# Nanobody variants against a DUF1722 domain-containing protein

The target is a DUF1722 domain-containing protein from Paenibacillus aquistagni.

Target sequence: MEQKHPSMTNSLKSVRYEAERQWALRKYDIMARGYQFYKEVSQCFREASTITNYAMIIERLNEISSEEPYSAAGLRTSIEHMWGYINKKATSAERQHMKMLWQQWQEELSRHPASTGWSITELPSSAAALLDYIKTLSDVYQITYLQNSFKASFCALN

Starting nanobody, numbered sequentially along the chain: QVQLVESGGGSVQAGGSLRLSCAASGSVSRIAVLGWFRQAPGKEREGVAALNMSSGVAYYADSVKGRFTVSLDNAKNTVYLQMNSLKPEDTALYYCAAFTFIKGPSGTYGIEEYWGQGTQVTVSA

Predicted structure:
Amino acid sequence: MEQKHPSMTNSLKSVRYEAERQWALRKYDIMARGYQFYKEVSQCFREASTITNYAMIIERLNEISSEEPYSAAGLRTSIEHMWGYINKKATSAERQHMKMLWQQWQEELSRHPASTGWSITELPSSAAALLDYIKTLSDVYQITYLQNSFKASFCALN
Amino acid sequence: QVQLVESGGGSVQAGGSLRLSCAASGSVSRIAVLGWFRQAPGKEREGVAALNMSSGVAYYADSVKGRFTVSLDNAKNTVYLQMNSLKPEDTALYYCAAFTFIKGPSGTYGIEEYWGQGTQVTVSA
């Protein structure tokens, strides 16, 4: 869009801030449902310029969370991104443990139809263990972005 | 499909109040955001308020914040705009609009907009 950015009113800034706040908290949960949803919301932010636009982003986040189950592909991508915050800080033993949990999940997945989706309470136990380990290490390494994400998202792990 | 019918417009002196209604019918459960808009003669249409239907949270333009309030009657599928402390500059044709999600081209989502016919609000000095 070649539209000139409008002057931001206090009301517009407030709704934009709220949408951005919710996105930051929910990004990896949304990604875990499908990378296409992450890309969709990112594009919505690039195009948003009005109070209605930002209100619609908030509603889209809610709609995705209520209607779209987690997917194997989405979880893979989301876990890889979240692990990226931890990987360089992790010890060799922690990286090895993560690799073992990852392998266990891939093995479980090979025995299961790949395209079925899950709610958080229906996650294979191996996928839940991966997420729980990342959550635990986010506390160990004080990675605030991930800590906040787990408080707001993946709620059955809390 | 969503149909919207506004009502409640009229003439009032400055400082007065009006309550607009937006009655929704059709596929009302698909409405993500219901917005109030207004257009004065010779001016661009502007957003006045937006209501997130899932949370019930409303957002307001700075020009009306503190004076206008949105509320929802789920039983009647009707959204209200309570307009208090009206000023001559609030004179406009007021519209409600419903925004829904649909699957867009190339795998992105799209937005469908449904508009009411408008209701006139005239505020005398």

All structures and changes in binding described here are computed predictions, not measurements.

## 1. Ser55→Gly

Binder Ser55, in CDR2, only grazes target Glu59. Under Ser55→Gly, the interface is predicted to become neither stronger nor weaker, and the starting design remains the incumbent.

Glycine makes the same marginal contact, so the serine hydroxyl seems dispensable. Binder Asn52 gains hydrogen bonds to target Glu59 and the backbone of target Ala55, without evident benefit.

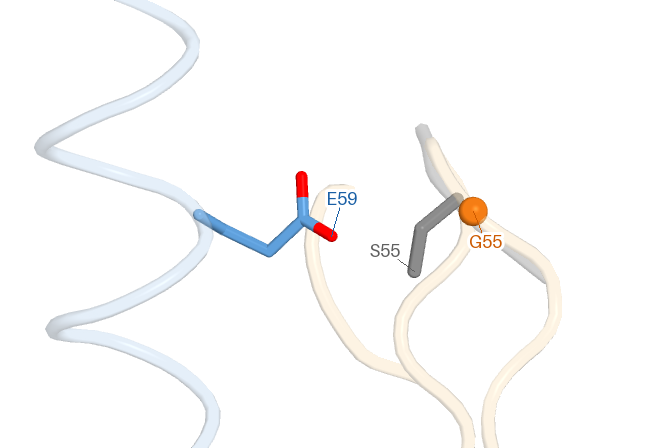
Ser55→Gly beside target Glu59, with the old side chain gray, the new one orange and target residues blue. Here and below, any dashes link polar atoms that lie close in one sampled model; the text counts only contacts that most of the models share.

## 2. Ser54→His and Phe101→Val

Binder Ser54, in CDR2, hydrogen-bonds to target Glu59 and Asn62. Binder Phe101, in CDR3, lies against target Met56, Glu59, Arg60 and Glu63. In the predicted standing, this pair falls far below the incumbent.

The variant has no reliable placement on the target. Histidine may be too bulky for serine's hydrogen bonds, and valine too short to cover the ring's patch, but their effects cannot be separated.

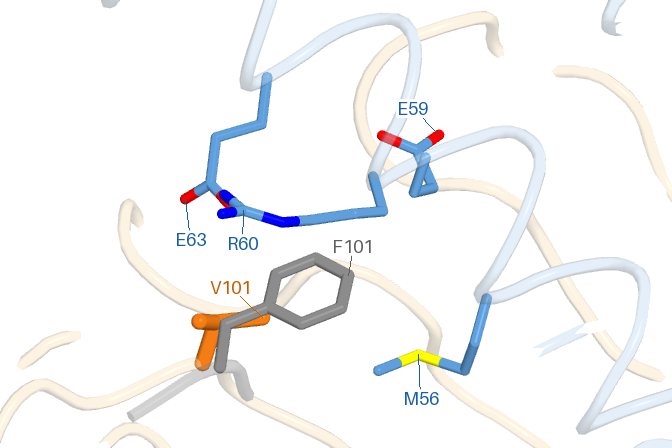
Phe101→Val laid onto the earlier design's pose, with target Met56, Glu59, Arg60 and Glu63.

## 3. Phe101→Tyr

This mutation adds a hydroxyl to the binder ring that covers target Met56, Glu59, Arg60 and Glu63. In the Phe101→Tyr variant, predicted recognition of the target is much poorer.

No convincing complex emerges. The ring may fit so closely that the hydroxyl finds no room, or is buried without a partner.

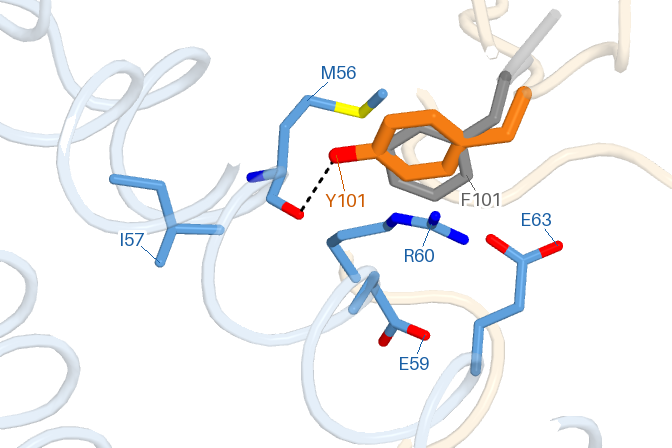
Phe101→Tyr among target Met56, Ile57, Glu59, Arg60 and Glu63.

## 4. Ala32→Ser and Asn52→Tyr

Binder Ala32, in CDR1, touches target Met56 and Glu59, while binder Asn52, in CDR2, rests on target Ala55 and Glu59. Following these mutations, the complex shows severely impaired predicted binding.

The binding geometry becomes uncertain. Serine brings polarity next to a methionine, and tyrosine may crowd the target helix; either could be responsible.

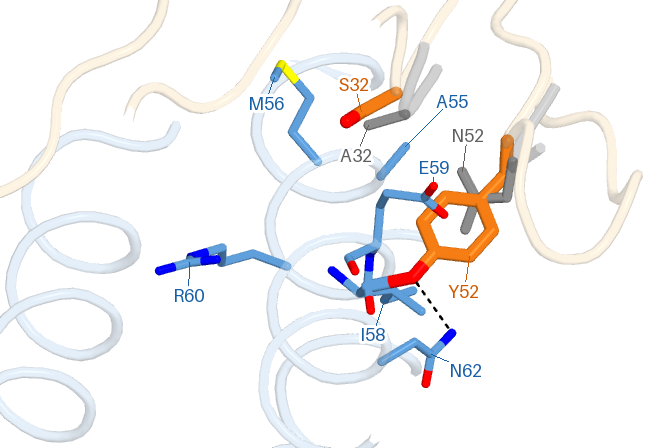
Asn52→Tyr and Ala32→Ser near target Ala55, Met56, Ile58, Glu59 and Asn62.

## 5. Asn52→Gly and Phe101→Leu

Binder Asn52 meets target Ala55 and Glu59, and binder Phe101 spans target Met56, Glu59, Arg60 and Glu63. With both replaced, the modelled interface is about as strong as before, and the incumbent stays.

Gly52 hardly reaches target Glu59, while Leu101 keeps target Met56 and Arg60. The nanobody shifts, and its Tyr109 leaves target Cys44. New contacts form from binder Arg19 to target Glu2 (a salt bridge), binder Leu51 to target His5, and the binder Ser55 backbone to target Glu59. These may offset the losses, and leucine probably preserves the ring's essential nonpolar contact.

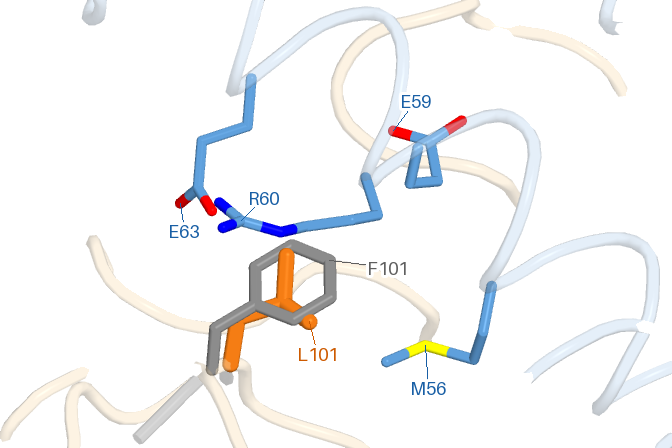
Phe101→Leu beside target Met56, Glu59, Arg60 and Glu63.

## 6. Val33→Asp

Binder Val33, in CDR1, sits against target Ala55 and Met56. Set against the incumbent, Val33→Asp is predicted to underperform by a wide margin.

The variant finds no dependable binding position. A carboxylate pressed onto these nonpolar side chains would probably shed water without compensation, and target Glu59 nearby could repel it.

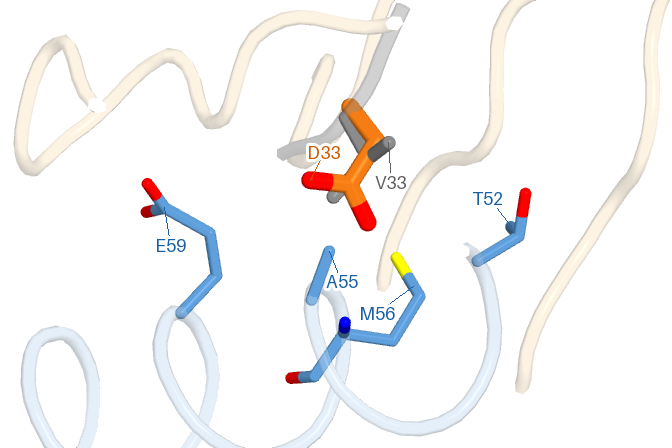
Val33→Asp laid onto the earlier design's pose, with target Thr52, Ala55, Met56 and Glu59.

## 7. Arg30→Asn

Binder Arg30, in CDR1, has no persistent contact with the target. In the Arg30→Asn variant, computed recognition is far poorer.

Asparagine makes no lasting contact either, so the contacts do not explain the result. Arginine might support the loop's shape or attract the target's acidic surface from a distance.

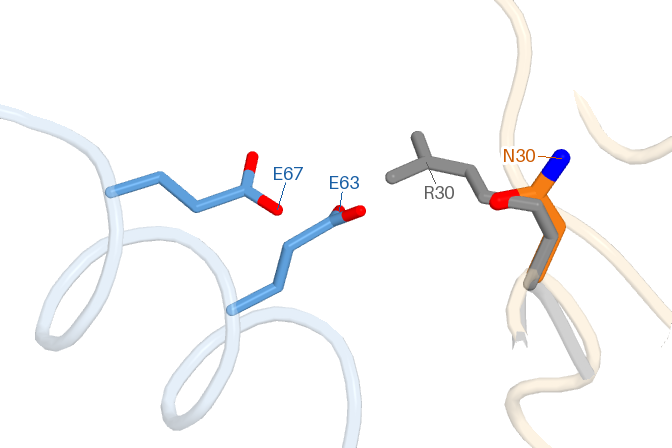
Arg30→Asn with target Glu63 and Glu67.

## 8. Thr100→Leu and Phe101→Tyr

In the binder's CDR3, Thr100 just brushes target Met56, and Phe101 covers target Met56, Glu59, Arg60 and Glu63. Following this pair of mutations, predicted binding is greatly impaired.

The complex cannot be modelled with confidence. Tyr101 alone does the same in variant 3, so Leu100 offers no rescue, and its own effect is unknown.

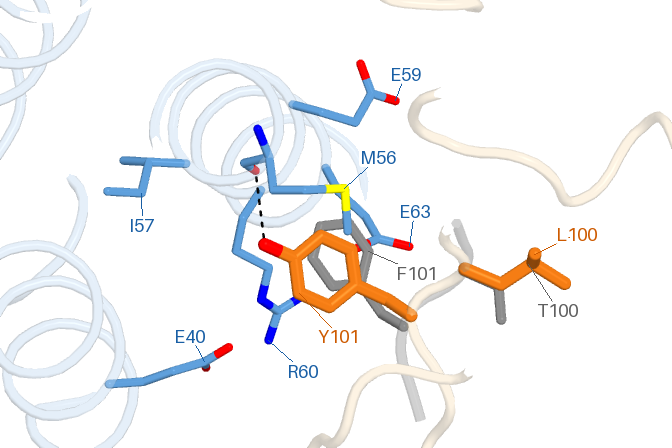
Phe101→Tyr and Thr100→Leu near target Glu40, Met56, Glu59, Arg60 and Glu63.

## 9. Ala50→Val

Binder Ala50, in CDR2, makes only glancing contact with target Ile51, Thr52 and Ala55. Under Ala50→Val, the interface is predicted to become stronger, and this variant becomes the incumbent.

Valine packs against target Ile51, apparently filling space that alanine leaves open. Binder Asn52 also gains hydrogen bonds to target Glu59 and the target Ala55 backbone. Those appear without benefit in variant 1, which makes the nonpolar packing the likelier cause.

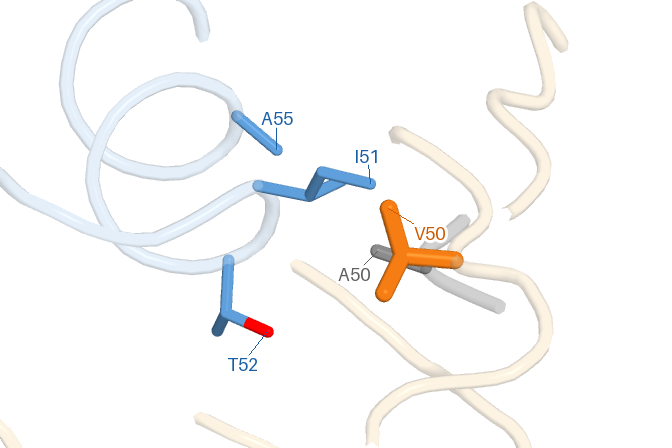
Ala50→Val facing target Ile51, Thr52 and Ala55.

## 10. Phe99→Val

Binder Phe99, in CDR3, lies over target Thr52 and Met56. The predicted standing of Phe99→Val is far beneath that of the incumbent.

No trustworthy arrangement of the chains results. Valine is nonpolar but much shorter, which suggests that this position needs reach and surface area as well as hydrophobicity.

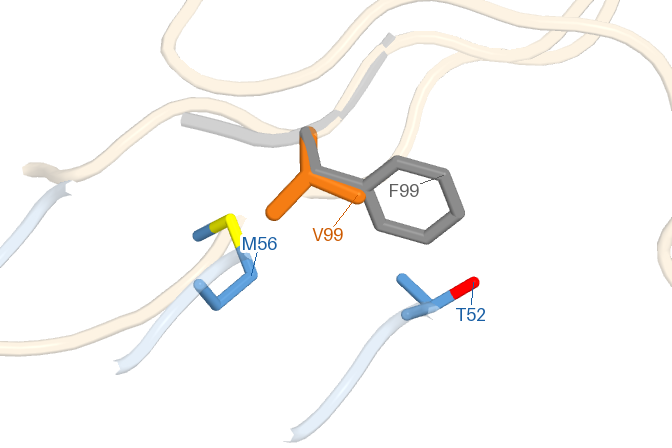
Phe99→Val laid onto the earlier design's pose, with target Thr52 and Met56.

## 11. Asn52→Asp

In the incumbent, binder Asn52 touches target Ala55 and Glu59, hydrogen-bonding to the former's backbone and to the latter. In the Asn52→Asp variant, recognition is predicted to be much poorer.

Aspartate still lies against target Glu59, now placing like charges together. Asparagine's hydrogen bonds disappear, as does the one from the binder Met53 backbone to target Glu59. Since the size hardly changes, repulsion and the loss of a donor are the likely causes.

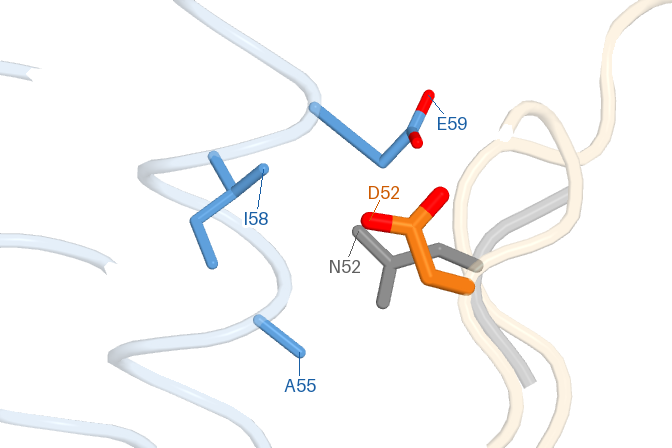
Asn52→Asp beside target Ala55, Ile58 and Glu59.

## 12. Val50→Ser

Binder Val50 is in nonpolar contact with target Ile51. Following Val50→Ser, the complex shows sharply impaired binding in the prediction.

The nanobody's placement is no longer credible. Serine is close in size to the original alanine, so its polarity beside the isoleucine probably adds to the cost of the lost packing.

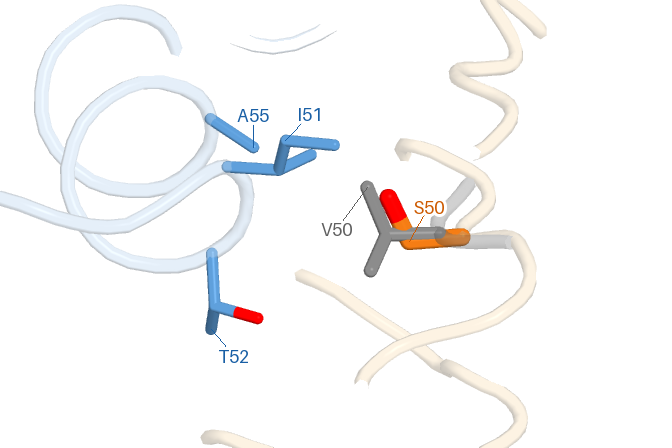
Val50→Ser laid onto the earlier design's pose, with target Ile51, Thr52 and Ala55.

## 13. Phe101→Arg

Binder Phe101 touches target Met56 and Arg60 along with the acidic target Glu59 and Glu63. Under Phe101→Arg, the interface is expected to become weaker.

Arginine forms a salt bridge with target Glu40 and still lies along target Met56 and Arg60, but its charge sits close to that of Arg60. Its long aliphatic stem may partly replace the ring, while repulsion and reduced coverage seem to outweigh the salt bridge.

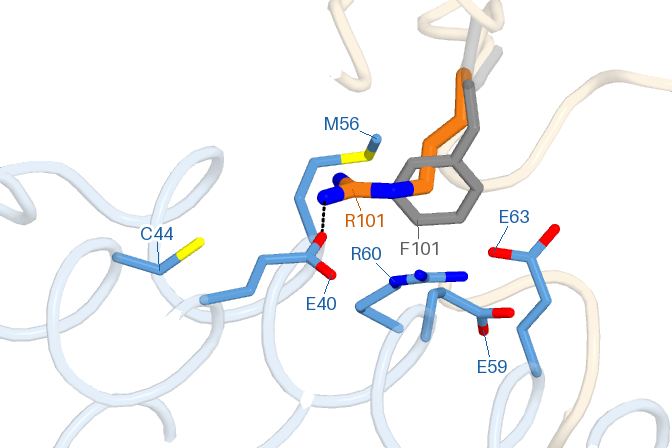
Phe101→Arg among target Glu40, Met56, Glu59, Arg60 and Glu63.

## 14. Ile102→Val and Tyr109→Ser

In the binder's CDR3, Ile102 has no stable target contact, while Tyr109 leans on target Glu40, Cys44 and Arg60. This pair is predicted to outperform the incumbent, and takes its place.

Val102 likewise makes no lasting contact. Ser109 hydrogen-bonds to target Glu40 and Arg60, engaging Glu40 through its backbone too. Binder Thr108 settles onto target Gln36 and Glu40, while binder Asn52 loses its hydrogen bond to target Glu59. A small polar residue may let the loop approach this charged patch more closely, though neither mutation is tested alone.

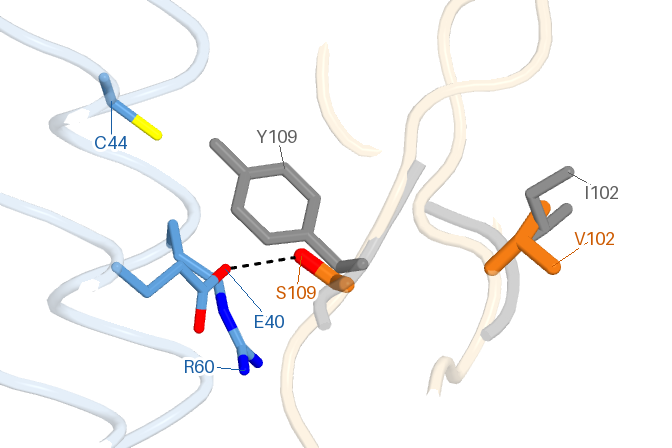
Tyr109→Ser and Ile102→Val with target Glu40, Cys44 and Arg60.

## 15. Asn52→Leu and Tyr59→Ile

In the binder's CDR2, Asn52 contacts target Ala55 and Glu59 and hydrogen-bonds to the Ala55 backbone, while Tyr59 touches target Val15. In this variant, predicted recognition is better, and both mutations pass into a new incumbent.

Leu52 packs on target Ala55, Ile58 and Glu59, and Ile59 reaches target Ile51 as well as Val15. As the nanobody shifts, its Asp62 gains a hydrogen bond to target Ser11. Binder Ser109 trades a hydrogen bond to target Glu40 for packing on target Arg60, and the binder Met53 backbone releases target Glu59. Broader nonpolar contact plausibly outweighs the lost bonds, but the credit cannot be divided between the mutations.

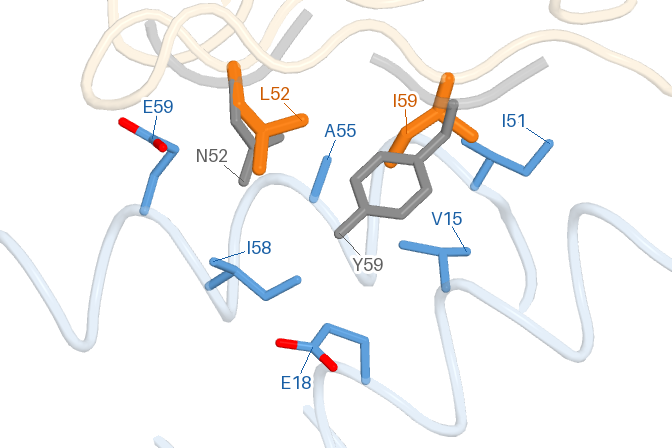
Asn52→Leu and Tyr59→Ile against target Val15, Ile51, Ala55, Ile58 and Glu59.

## 16. Met53→Leu and Phe101→Glu

Binder Met53, in CDR2, now only skims target Glu59, while binder Phe101 still covers target Met56, Glu59, Arg60 and Glu63. Following these mutations, computed binding is heavily impaired.

No well-defined complex is obtained. Replacing the ring with a negative charge near target Glu59 and Glu63 is the likelier problem, although Leu53 may contribute.

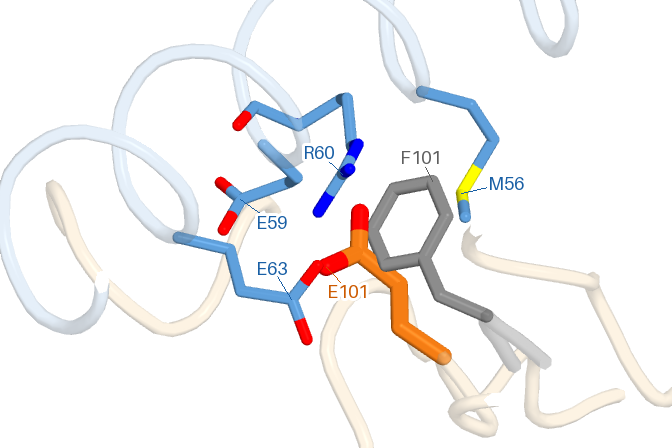
Phe101→Glu near target Met56, Glu59, Arg60 and Glu63.

## 17. Val33→Met and Thr100→Ile

Binder Val33 rests on target Ala55 and Met56, and binder Thr100 is at the fringe of target Met56. Under these mutations, the interface is predicted to become weaker.

Met33 adds contact with target Thr52, while Ile100 has no consistent partner. The nanobody moves, bringing its Ser54 against target Asn62 and its Asp62 against target Ser11. However, binder Ala32 leaves target Met56 and binder Leu52 leaves target Ala55. The longer methionine may lever its neighbors off the helix, though Ile100 could share the blame.

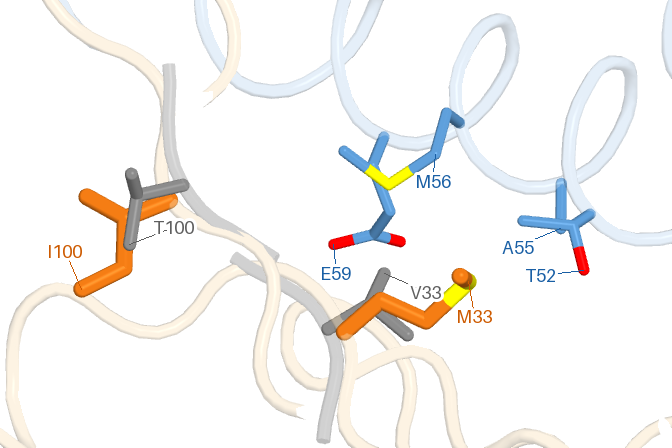
Val33→Met and Thr100→Ile with target Thr52, Ala55, Met56 and Glu59.

## 18. Phe101→Asn and Thr108→Asp

In the binder's CDR3, Phe101 lies across target Met56, Glu59, Arg60 and Glu63, and Thr108 sits on target Gln36 and Glu40. This pair is predicted to trail the incumbent by a large margin.

Asn101 only grazes the ring's former partners, and Asp108 holds no steady contact. In the shifted complex, binder Ile59 loses target Ile51, and binder Asp62 loses its hydrogen bonds to the backbone of target Asn10 and Ser11. Lost nonpolar cover and repulsion from target Glu40 could both matter.

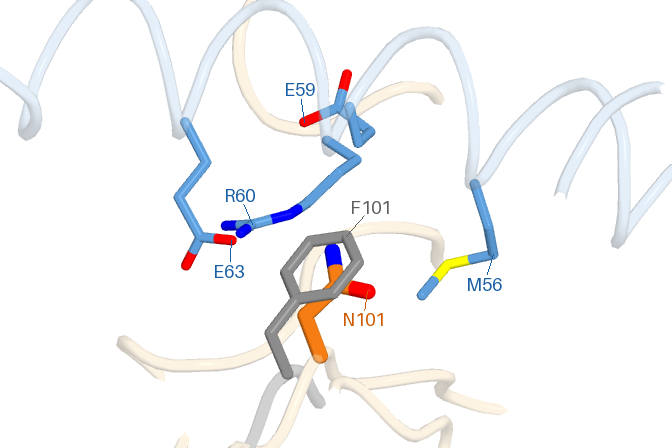
Phe101→Asn beside target Met56, Glu59, Arg60 and Glu63.

## The best design and what the target favors

The best design is variant 15, carrying Ala50→Val, Asn52→Leu, Tyr59→Ile, Ile102→Val and Tyr109→Ser. Its interface is modelled with confidence, and its predicted binding is far better than that of the starting nanobody.

Final sequence: QVQLVESGGGSVQAGGSLRLSCAASGSVSRIAVLGWFRQAPGKEREGVAVLLMSSGVAIYADSVKGRFTVSLDNAKNTVYLQMNSLKPEDTALYYCAAFTFVKGPSGTSGIEEYWGQGTQVTVSA

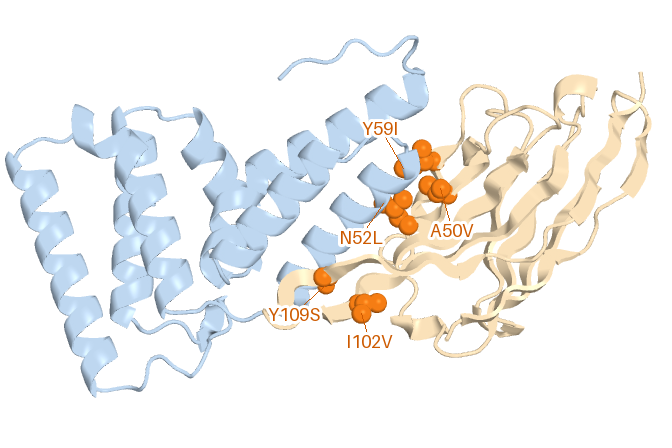
The final complex, with the target pale blue, the binder pale orange and side chains that differ from the start as orange spheres.

The predictions favor close nonpolar coverage of the target helix running from Ile51 to Glu63. Binder Ala32, Val33, Phe99, Phe101 and Ile111 surround target Met56. Position 33 appears to suit a compact hydrophobic residue, and position 99 a large one. Position 101 does best with phenylalanine, with leucine tolerated alongside Gly52 in a shifted complex. In CDR2, aliphatic residues at 50, 52 and 59 are favored, facing target Val15, Ile51, Ala55 and Ile58.

Polar contacts border this core. Binder Ser54 hydrogen-bonds to target Glu59 and Asn62, and binder Tyr60 and Asp62 hold the stretch at target Asn10 and Ser11. Small binder residues from Ser106 to Ser109 meet target Gln36, Glu40 and Arg60, while binder Lys103 forms a salt bridge with target Glu68.

The predictions argue against acidic residues at binder positions 33 and 52, serine at 50, shortening Phe99, and polar or charged replacements for Phe101, even tyrosine. They also favor keeping binder Arg30, despite its lack of a steady contact.